# Fitting a minibinder to the helical face of a DUF4393 protein

How do you grip a surface made largely of short, nonpolar side chains? This site, on a DUF4393 domain-containing protein from Rhodocyclaceae, is mostly helical and rich in alanine, leucine and threonine, with a charged patch at one end. A binder has to cover the greasy stretch while accommodating the polar groups around it.

The target sequence: MTTPQDATALEKVAGSLTAQTIATTITALASGPLTAMLPILTNALASQRQKQRVEAYLLEVSHILESHEQTLRDLSDAQYKLINEAILASLQTTQAEKLALLRNAVCHSLNMSDVDPQEATLLSRIIRDISVEEAMFVVQNFSYDGVLIAEGPMGEKNVLPVPPKSRDALLVSGLLSLGVLTSGQPTIGQILRFSGIVGKLIVLLRGYDA

The starting design, a 72-residue minibinder with two helices: MSKWLRRLKNSYDTLEIRYDNTMAMIAELEESGSDSPEDQEALEFLKSLAAFSEKGLELLEEWIEKVEAEEA

Folding the sequences together gives this model.
Amino acid sequence: MTTPQDATALEKVAGSLTAQTIATTITALASGPLTAMLPILTNALASQRQKQRVEAYLLEVSHILESHEQTLRDLSDAQYKLINEAILASLQTTQAEKLALLRNAVCHSLNMSDVDPQEATLLSRIIRDISVEEAMFVVQNFSYDGVLIAEGPMGEKNVLPVPPKSRDALLVSGLLSLGVLTSGQPTIGQILRFSGIVGKLIVLLRGYDA
Amino acid sequence: MSKWLRRLKNSYDTLEIRYDNTMAMIAELEESGSDSPEDQEALEFLKSLAAFSEKGLELLEEWIEKVEAEEA
């Protein structure tokens, strides 16, 4: 048993409990009742700035879900998981641009009936962990056949060269870690290919890219 | 039973467990007798979460009854 000073640890557990409770409740109560709960919810949040961003986000999500009530009733388990995980991820960020990506993911998940459970798990982890800059890189460059870490063009058609010490090289490394880019083999000079999941990832994230 | 009704009932069960855990944390913190600002902030937060959870359980119960009637 820890001392009273470990009430901060209880605060952290309660914060995680809050996020899970809110996400589960939002997904389950997508029609009108959610807006009645917003004043209670804002009292549970840790900071005034966080409260304002989360409240605005939840109003937008509530309006989206209310306008699609029948679709919500007929969601596959994979779509339900994507929506719930996107809402959970949004409750754990303060970055406005990340919140916009996650709102897009909620909206587009409603129409992605072709996502299976394994894809939903993978997409959920990607949207949770992807940075805004990584997401923008994918949206801007997914039409290339692949990405190559090189000082300049190496003669490959439709392959994006990324200099090894550039900021974009860091984004490529992050996308490789997320499974959005794949190497196939760990061979130096190997063209990195967009994973088969990238088409569905773009569908989730679009609308932020214009 | 529909997928939506199953999801509503699962959400109710999940929220009920979390409500009980929240109430247990409140009780533990009140029993400690601490007046520290950190513990008082934690207590205020937990009480707000309990109120949210209690209202959520109330609304889920109403919604479950509505959906059960629609599907009967």

All structures and outcomes here are computational predictions, not experimental measurements. Each variant is built on and compared with the template, meaning the best design so far. Replacements are always in the binder.

## 1. Leu60→Trp

Leu60, on the second helix, rests against target Leu29. The tryptophan variant is disfavored by the calculation. No reliable binding pose emerges, perhaps because the indole is too bulky here.

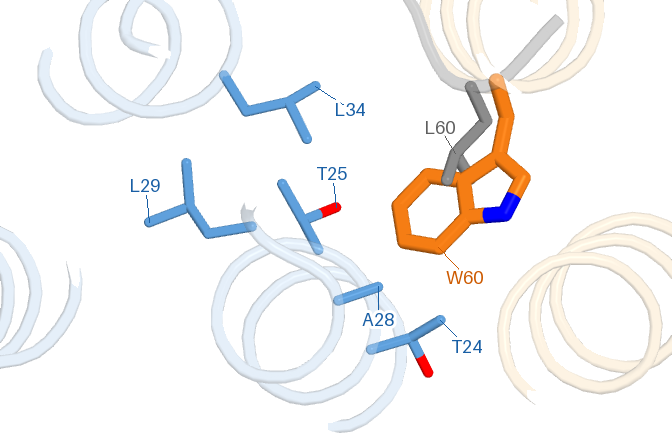
Leu60→Trp near target Ala28 and Leu29, with the old side chain gray, the new one orange and target residues blue. Each close-up shows one of several predicted models, with close polar atoms joined by dashes; some don't hold up in repeat predictions, and the text doesn't count them.

## 2. Met25→Phe

Met25, on the first helix, has no consistent contact with the target. Predicted binding is essentially unchanged with phenylalanine. The ring finds no partner either, although binder Leu49 now meets target Thr21.

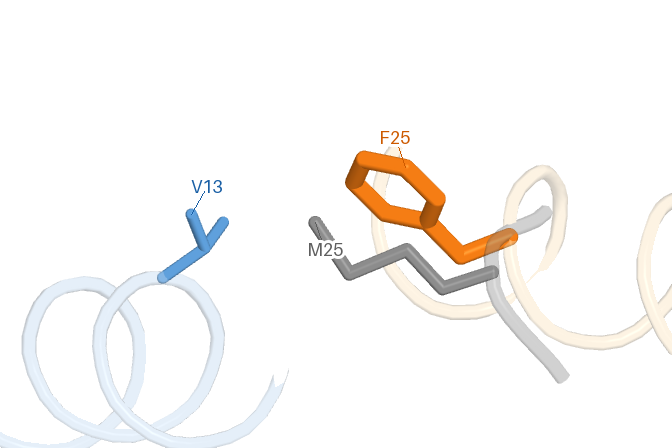
Met25→Phe beside target Val13.

## 3. Ala27→Glu

Ala27 lies on the first helix, away from the interface. The calculation is indifferent to this replacement. Glutamate also stays clear of the target, so its charge probably matters little.

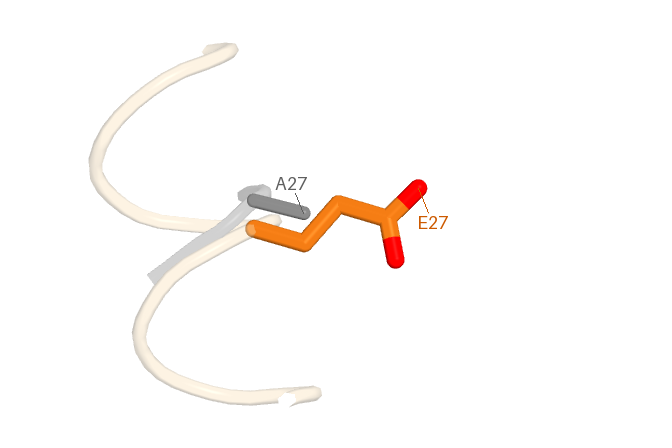
Ala27→Glu, with no target residue near enough to draw.

## 4. Leu8→Ser

Leu8, early in the first helix, leans on target Ala28. Serine gives a poorer predicted binder, and the complex can no longer be modelled with confidence. A small polar group presumably supplies neither leucine's nonpolar surface nor its support for the helix.

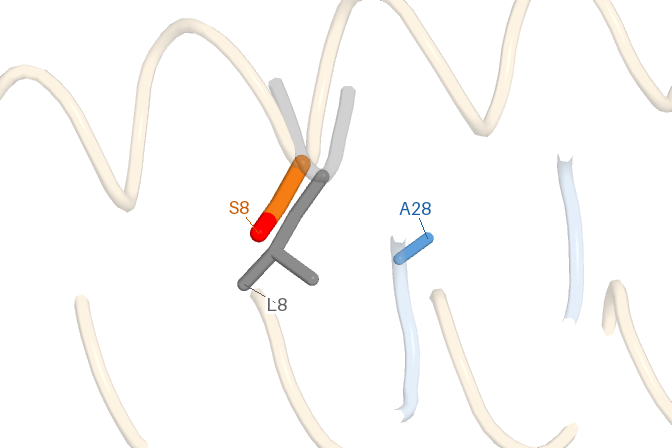
Leu8→Ser opposite target Ala28.

## 5. Phe45→His/Lys55→Ser

On the second helix, Phe45 touches target Ala14 and Lys55 touches target Ile40. Together the replacements are about neutral in the calculation. His45 only grazes the target around Ala14 and Ala44, while Ser55 still reaches Ile40. Binder Trp63 picks up target Pro33, so small gains and losses may cancel.

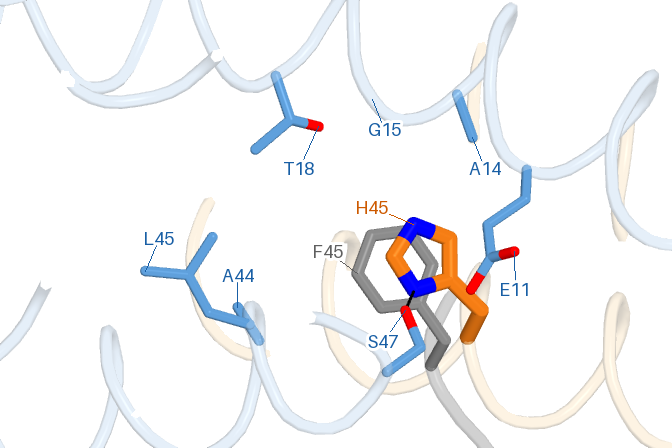
Phe45→His among target Glu11, Ala14, Gly15 and Ala44.

## 6. Ala42→Ile

Ala42, on the second helix, just brushes target Glu11. Isoleucine is neither favored nor disfavored by the calculation. It reaches target Leu10, but that extra nonpolar contact apparently adds little.

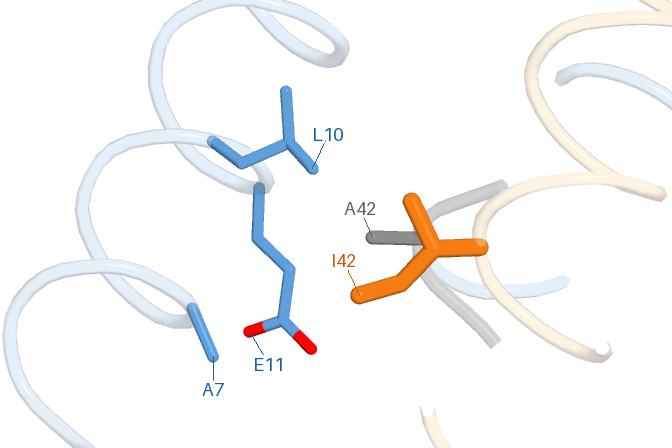
Ala42→Ile near target Leu10 and Glu11.

## 7. Arg18→Gln/Trp63→Glu

Arg18, on the first helix, lies along target Leu17 and Gln20 and hydrogen-bonds to the latter's backbone. Trp63, on the second, covers target Leu29 and Ser31. The pair is favored by the calculation and becomes the template.

Gln18 keeps both neighbors, adds target Thr21 and now hydrogen-bonds to target Thr24. Glu63 forms a salt bridge with target Arg73. Elsewhere, binder Thr14, Asn21 and Met25 gain contacts, while Leu8, Leu15 and Phe45 lose some. A neutral amide plausibly suits the threonines, and an acid complements the arginine, but neither replacement can be credited alone.

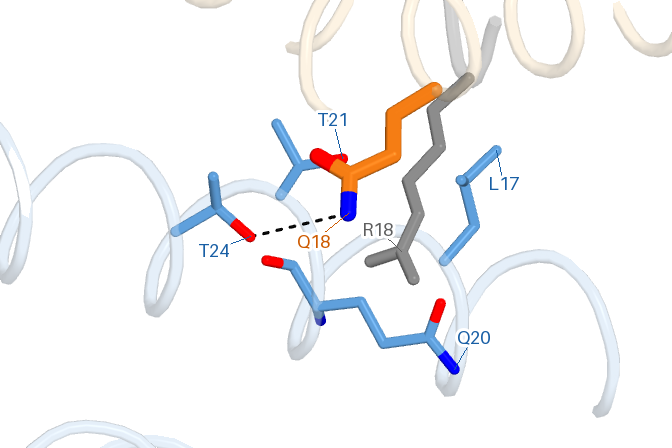
Arg18→Gln with target Leu17, Gln20, Thr21 and Thr24.

## 8. Lys3→Ala/Ser34→Leu

Lys3, near the binder's N-terminus, hydrogen-bonds to the backbone of target Leu75, while Ser34 sits in the connecting loop, off the interface. The variant is predicted to bind about as well as the template. Neither new residue engages the target, but binder Arg7 now leans against Leu75. The lysine's hydrogen bond seems dispensable in this combination.

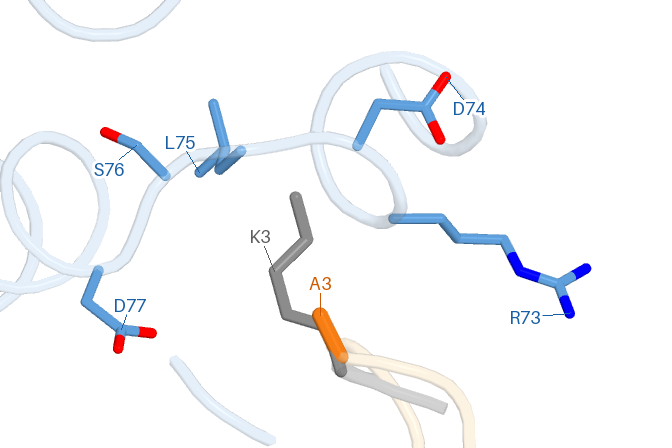
Lys3→Ala by the target stretch from Arg73 to Asp77.

## 9. Ser48→Asn/Val67→Leu

On the second helix, Ser48 touches target Ala44 and Val67 skims target Arg73. The calculation finds little difference. Asn48 keeps Ala44 and adds a hydrogen bond to the backbone of target Asn43, while Leu67 remains marginal. Binder Trp4 and Leu8 gain contacts, but the Glu63 salt bridge disappears, possibly offsetting them.

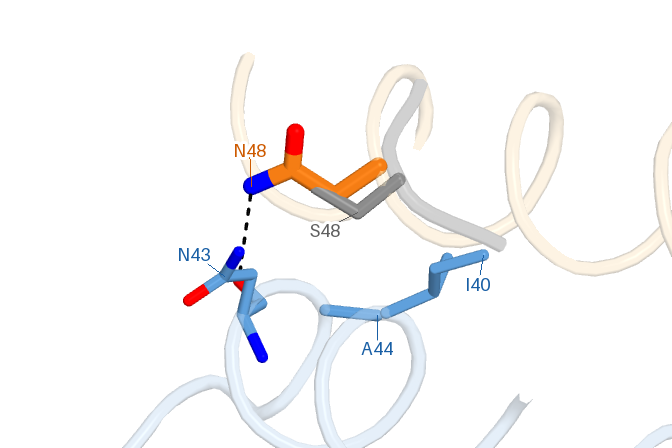
Ser48→Asn near target Ile40, Asn43 and Ala44.

## 10. Ala42→Lys

In the present template, Ala42 has no persistent target contact. Lysine makes a far better predicted binder and is carried forward.

Lys42 lies against target Val13, presumably through its methylene chain, and forms no salt bridge. At the other end of the interface, binder Trp4 gains target Ala28 and Tyr80, and Leu8 regains Ala28. Some contacts go, including the salt bridge from binder Arg6 to target Asp77. Since isoleucine did little here on the earlier template, added grease alone is an unlikely explanation. The benefit may come from how the whole binder settles.

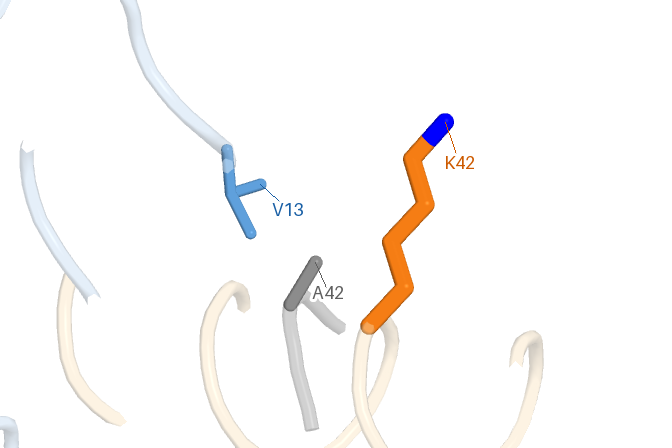
Ala42→Lys next to target Val13.

## 11. Phe45→Ile

Phe45 now spreads across target Ala9, Leu10, Val13, Ala14 and Ala44. Isoleucine leaves predicted binding about the same. It retains only Val13, but binder Ser48 gains target Asn43 and Leu49 gains target Leu10. These neighbors may compensate for the missing ring.

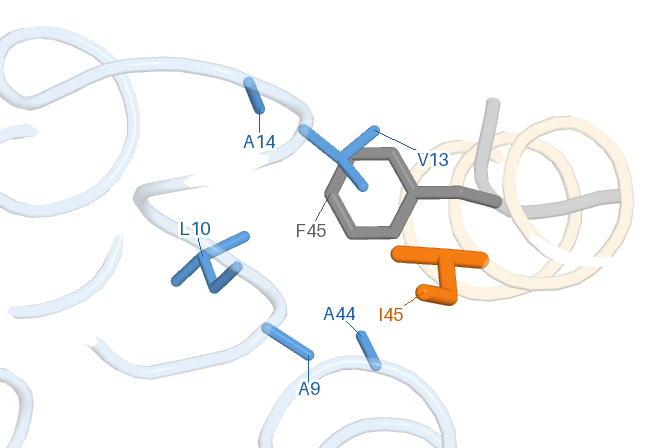
Phe45→Ile facing target Ala9, Leu10, Val13, Ala14 and Ala44.

## 12. Phe52→His

Phe52, midway along the second helix, nestles among target Ile22, Thr25, Met37 and Leu41. Histidine is strongly disfavored by the calculation. It touches target Ile40 instead, and the binder shifts, separating its Phe45 from target Ala44 and its Leu59 from target Leu29. The smaller, polar imidazole is probably a poor match for this hydrophobic cluster.

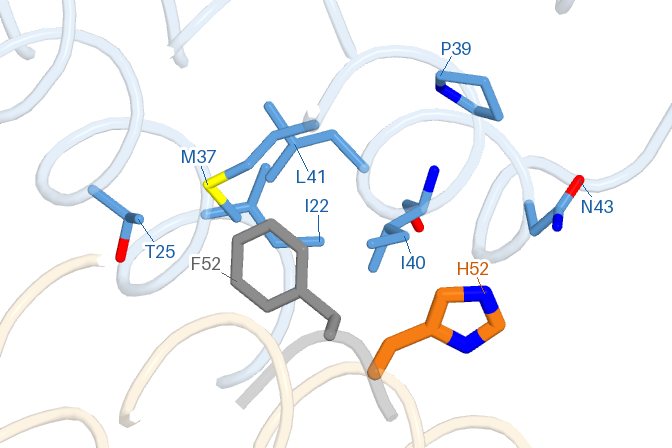
Phe52→His amid target Ile22, Thr25, Met37, Ile40 and Leu41.

## 13. Gly56→Ala

Gly56, a turn further on, makes glancing contact with target Leu29 and Met37. The alanine variant is a poorer predicted binder. Its methyl meets target Thr25 and the binder moves. Some first-helix contacts form, but binder Trp4 and Leu8 both leave target Ala28. Alanine usually stabilizes a helix relative to glycine, yet here glycine's lack of a side chain probably permits a close approach.

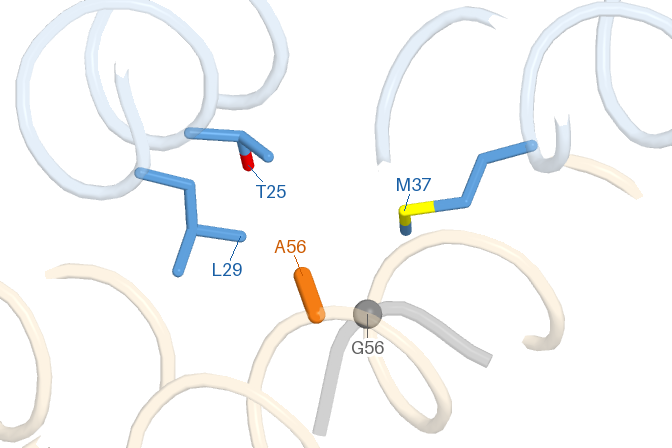
Gly56→Ala near target Thr25, Leu29 and Met37.

## 14. Lys3→Tyr

Lys3 still hydrogen-bonds to the backbone of target Leu75. With tyrosine, the design is a much poorer predicted binder. Tyr3 finds no lasting contact, and binder Trp4 loses target Tyr80. Alanine gave up the same hydrogen bond without evident cost in variant 8, albeit on an earlier template and with a second replacement. That suggests the ring disturbs this end of the helix, though the contacts do not fully explain so large a drop.

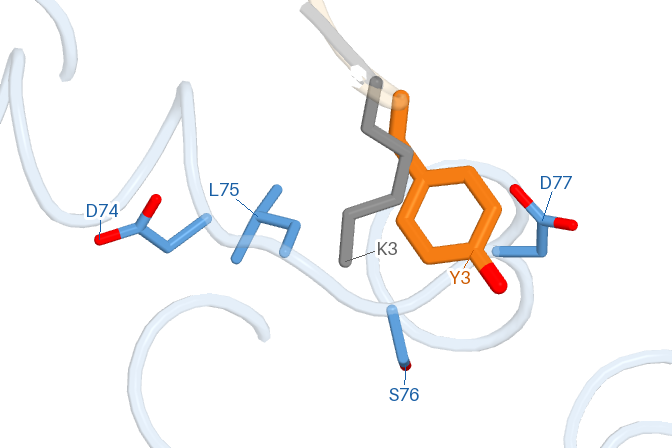
Lys3→Tyr beside target Asp74, Leu75, Ser76 and Asp77.

## 15. Ser53→Met

Ser53, on the second helix, does not consistently reach the target. The calculation favors methionine, and this variant becomes the template.

Met53 only lightly touches target Thr18 and Ile22. Around it, binder Gln18 regains target Leu17 and hydrogen-bonds to target Thr18, while binder Leu49 trades Thr18 for target Leu10. Binder Thr14 slips off target Thr21. The flexible, nonpolar side chain may help mainly by adjusting its neighbors.

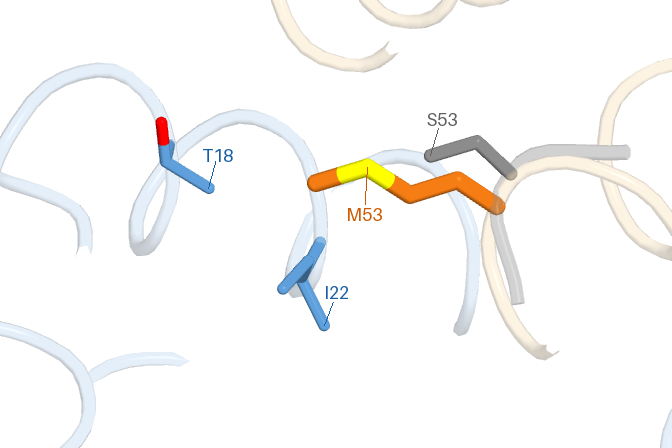
Ser53→Met near target Thr18 and Ile22.

## 16. Thr14→Leu/Phe52→Tyr

Thr14, on the first helix, grazes target Thr21, and Phe52 contacts target Ile22, Met37 and Leu41. This combination is disfavored by the calculation. Leu14 stays peripheral, while Tyr52 keeps the ring's partners and adds target Ile40. Placing a hydroxyl in nonpolar surroundings could be costly, but the leucine may also contribute.

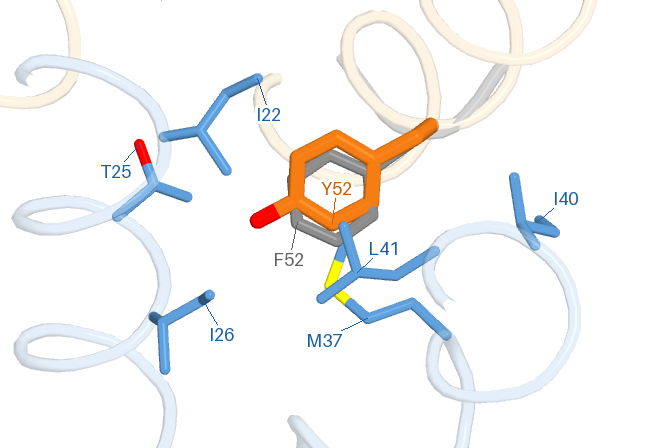
Phe52→Tyr with target Ile22, Met37, Ile40 and Leu41.

## 17. Met25→Leu

Met25 now sits at the edge of contact with target Val13. Leucine makes no appreciable difference to predicted binding. It is just as marginal, although binder Met53 settles more firmly on target Ile22. As with phenylalanine, this position seems too peripheral to matter much.

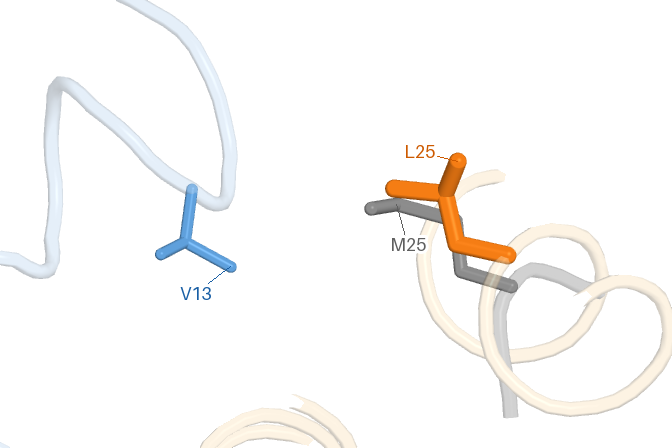
Met25→Leu opposite target Val13.

## 18. Phe52→Thr

Phe52 again starts from its place among target Ile22, Met37 and Leu41. Threonine yields a far poorer predicted binder. It touches target Ile40 and Leu41 but misses Ile22 and Met37. Further away, binder Lys42 and Leu46 lose target Val13, and Phe45 loses target Ala9. A short, polar side chain probably cannot fill the space or anchor the helix.

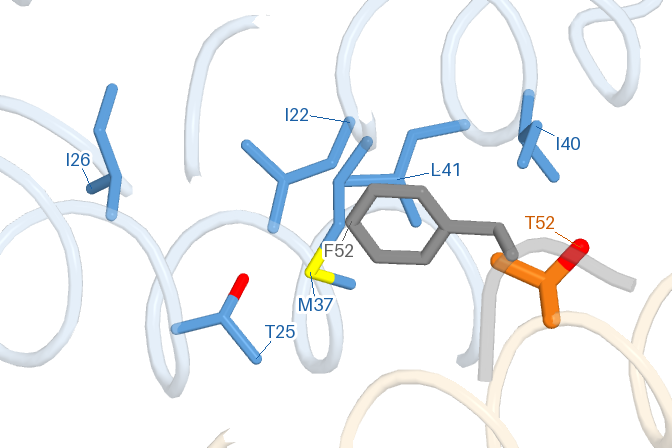
Phe52→Thr among target Ile22, Met37, Ile40 and Leu41.

## The resulting design

The best design is variant 15, carrying Arg18→Gln/Ala42→Lys/Ser53→Met/Trp63→Glu. It is a far better predicted binder than the starting design, and its interface is modelled with confidence.

Its sequence: MSKWLRRLKNSYDTLEIQYDNTMAMIAELEESGSDSPEDQEKLEFLKSLAAFMEKGLELLEEEIEKVEAEEA

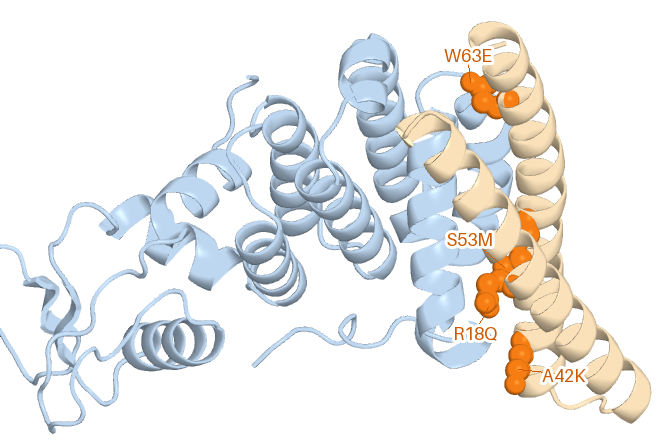
The final complex, with the target pale blue, the binder pale orange and the side chains that differ from the start as orange spheres.

## What this target wants from a binder

The predictions favor a large, nonpolar ring at binder position 52, against target Ile22, Met37 and Leu41, with glycine at 56 beside it. They favor keeping Leu8 and Leu60, which join Trp4 and Leu59 around target Ala28 and Leu29. Lysine at 42, over target Val13, brings the largest computed gain, and methionine at 53 also helps. Positions 25, 27 and 45 tolerate the replacements tried.

Among polar residues, Gln18 by the target's threonines and Glu63 by target Arg73 are favored as a pair. Binder Arg7 and Glu70, never varied, hold modelled salt bridges to target Asp77 and Arg73.

The predictions argue against smaller or more polar side chains at 52, serine at 8, even a methyl at 56, tryptophan at 60 and tyrosine at 3.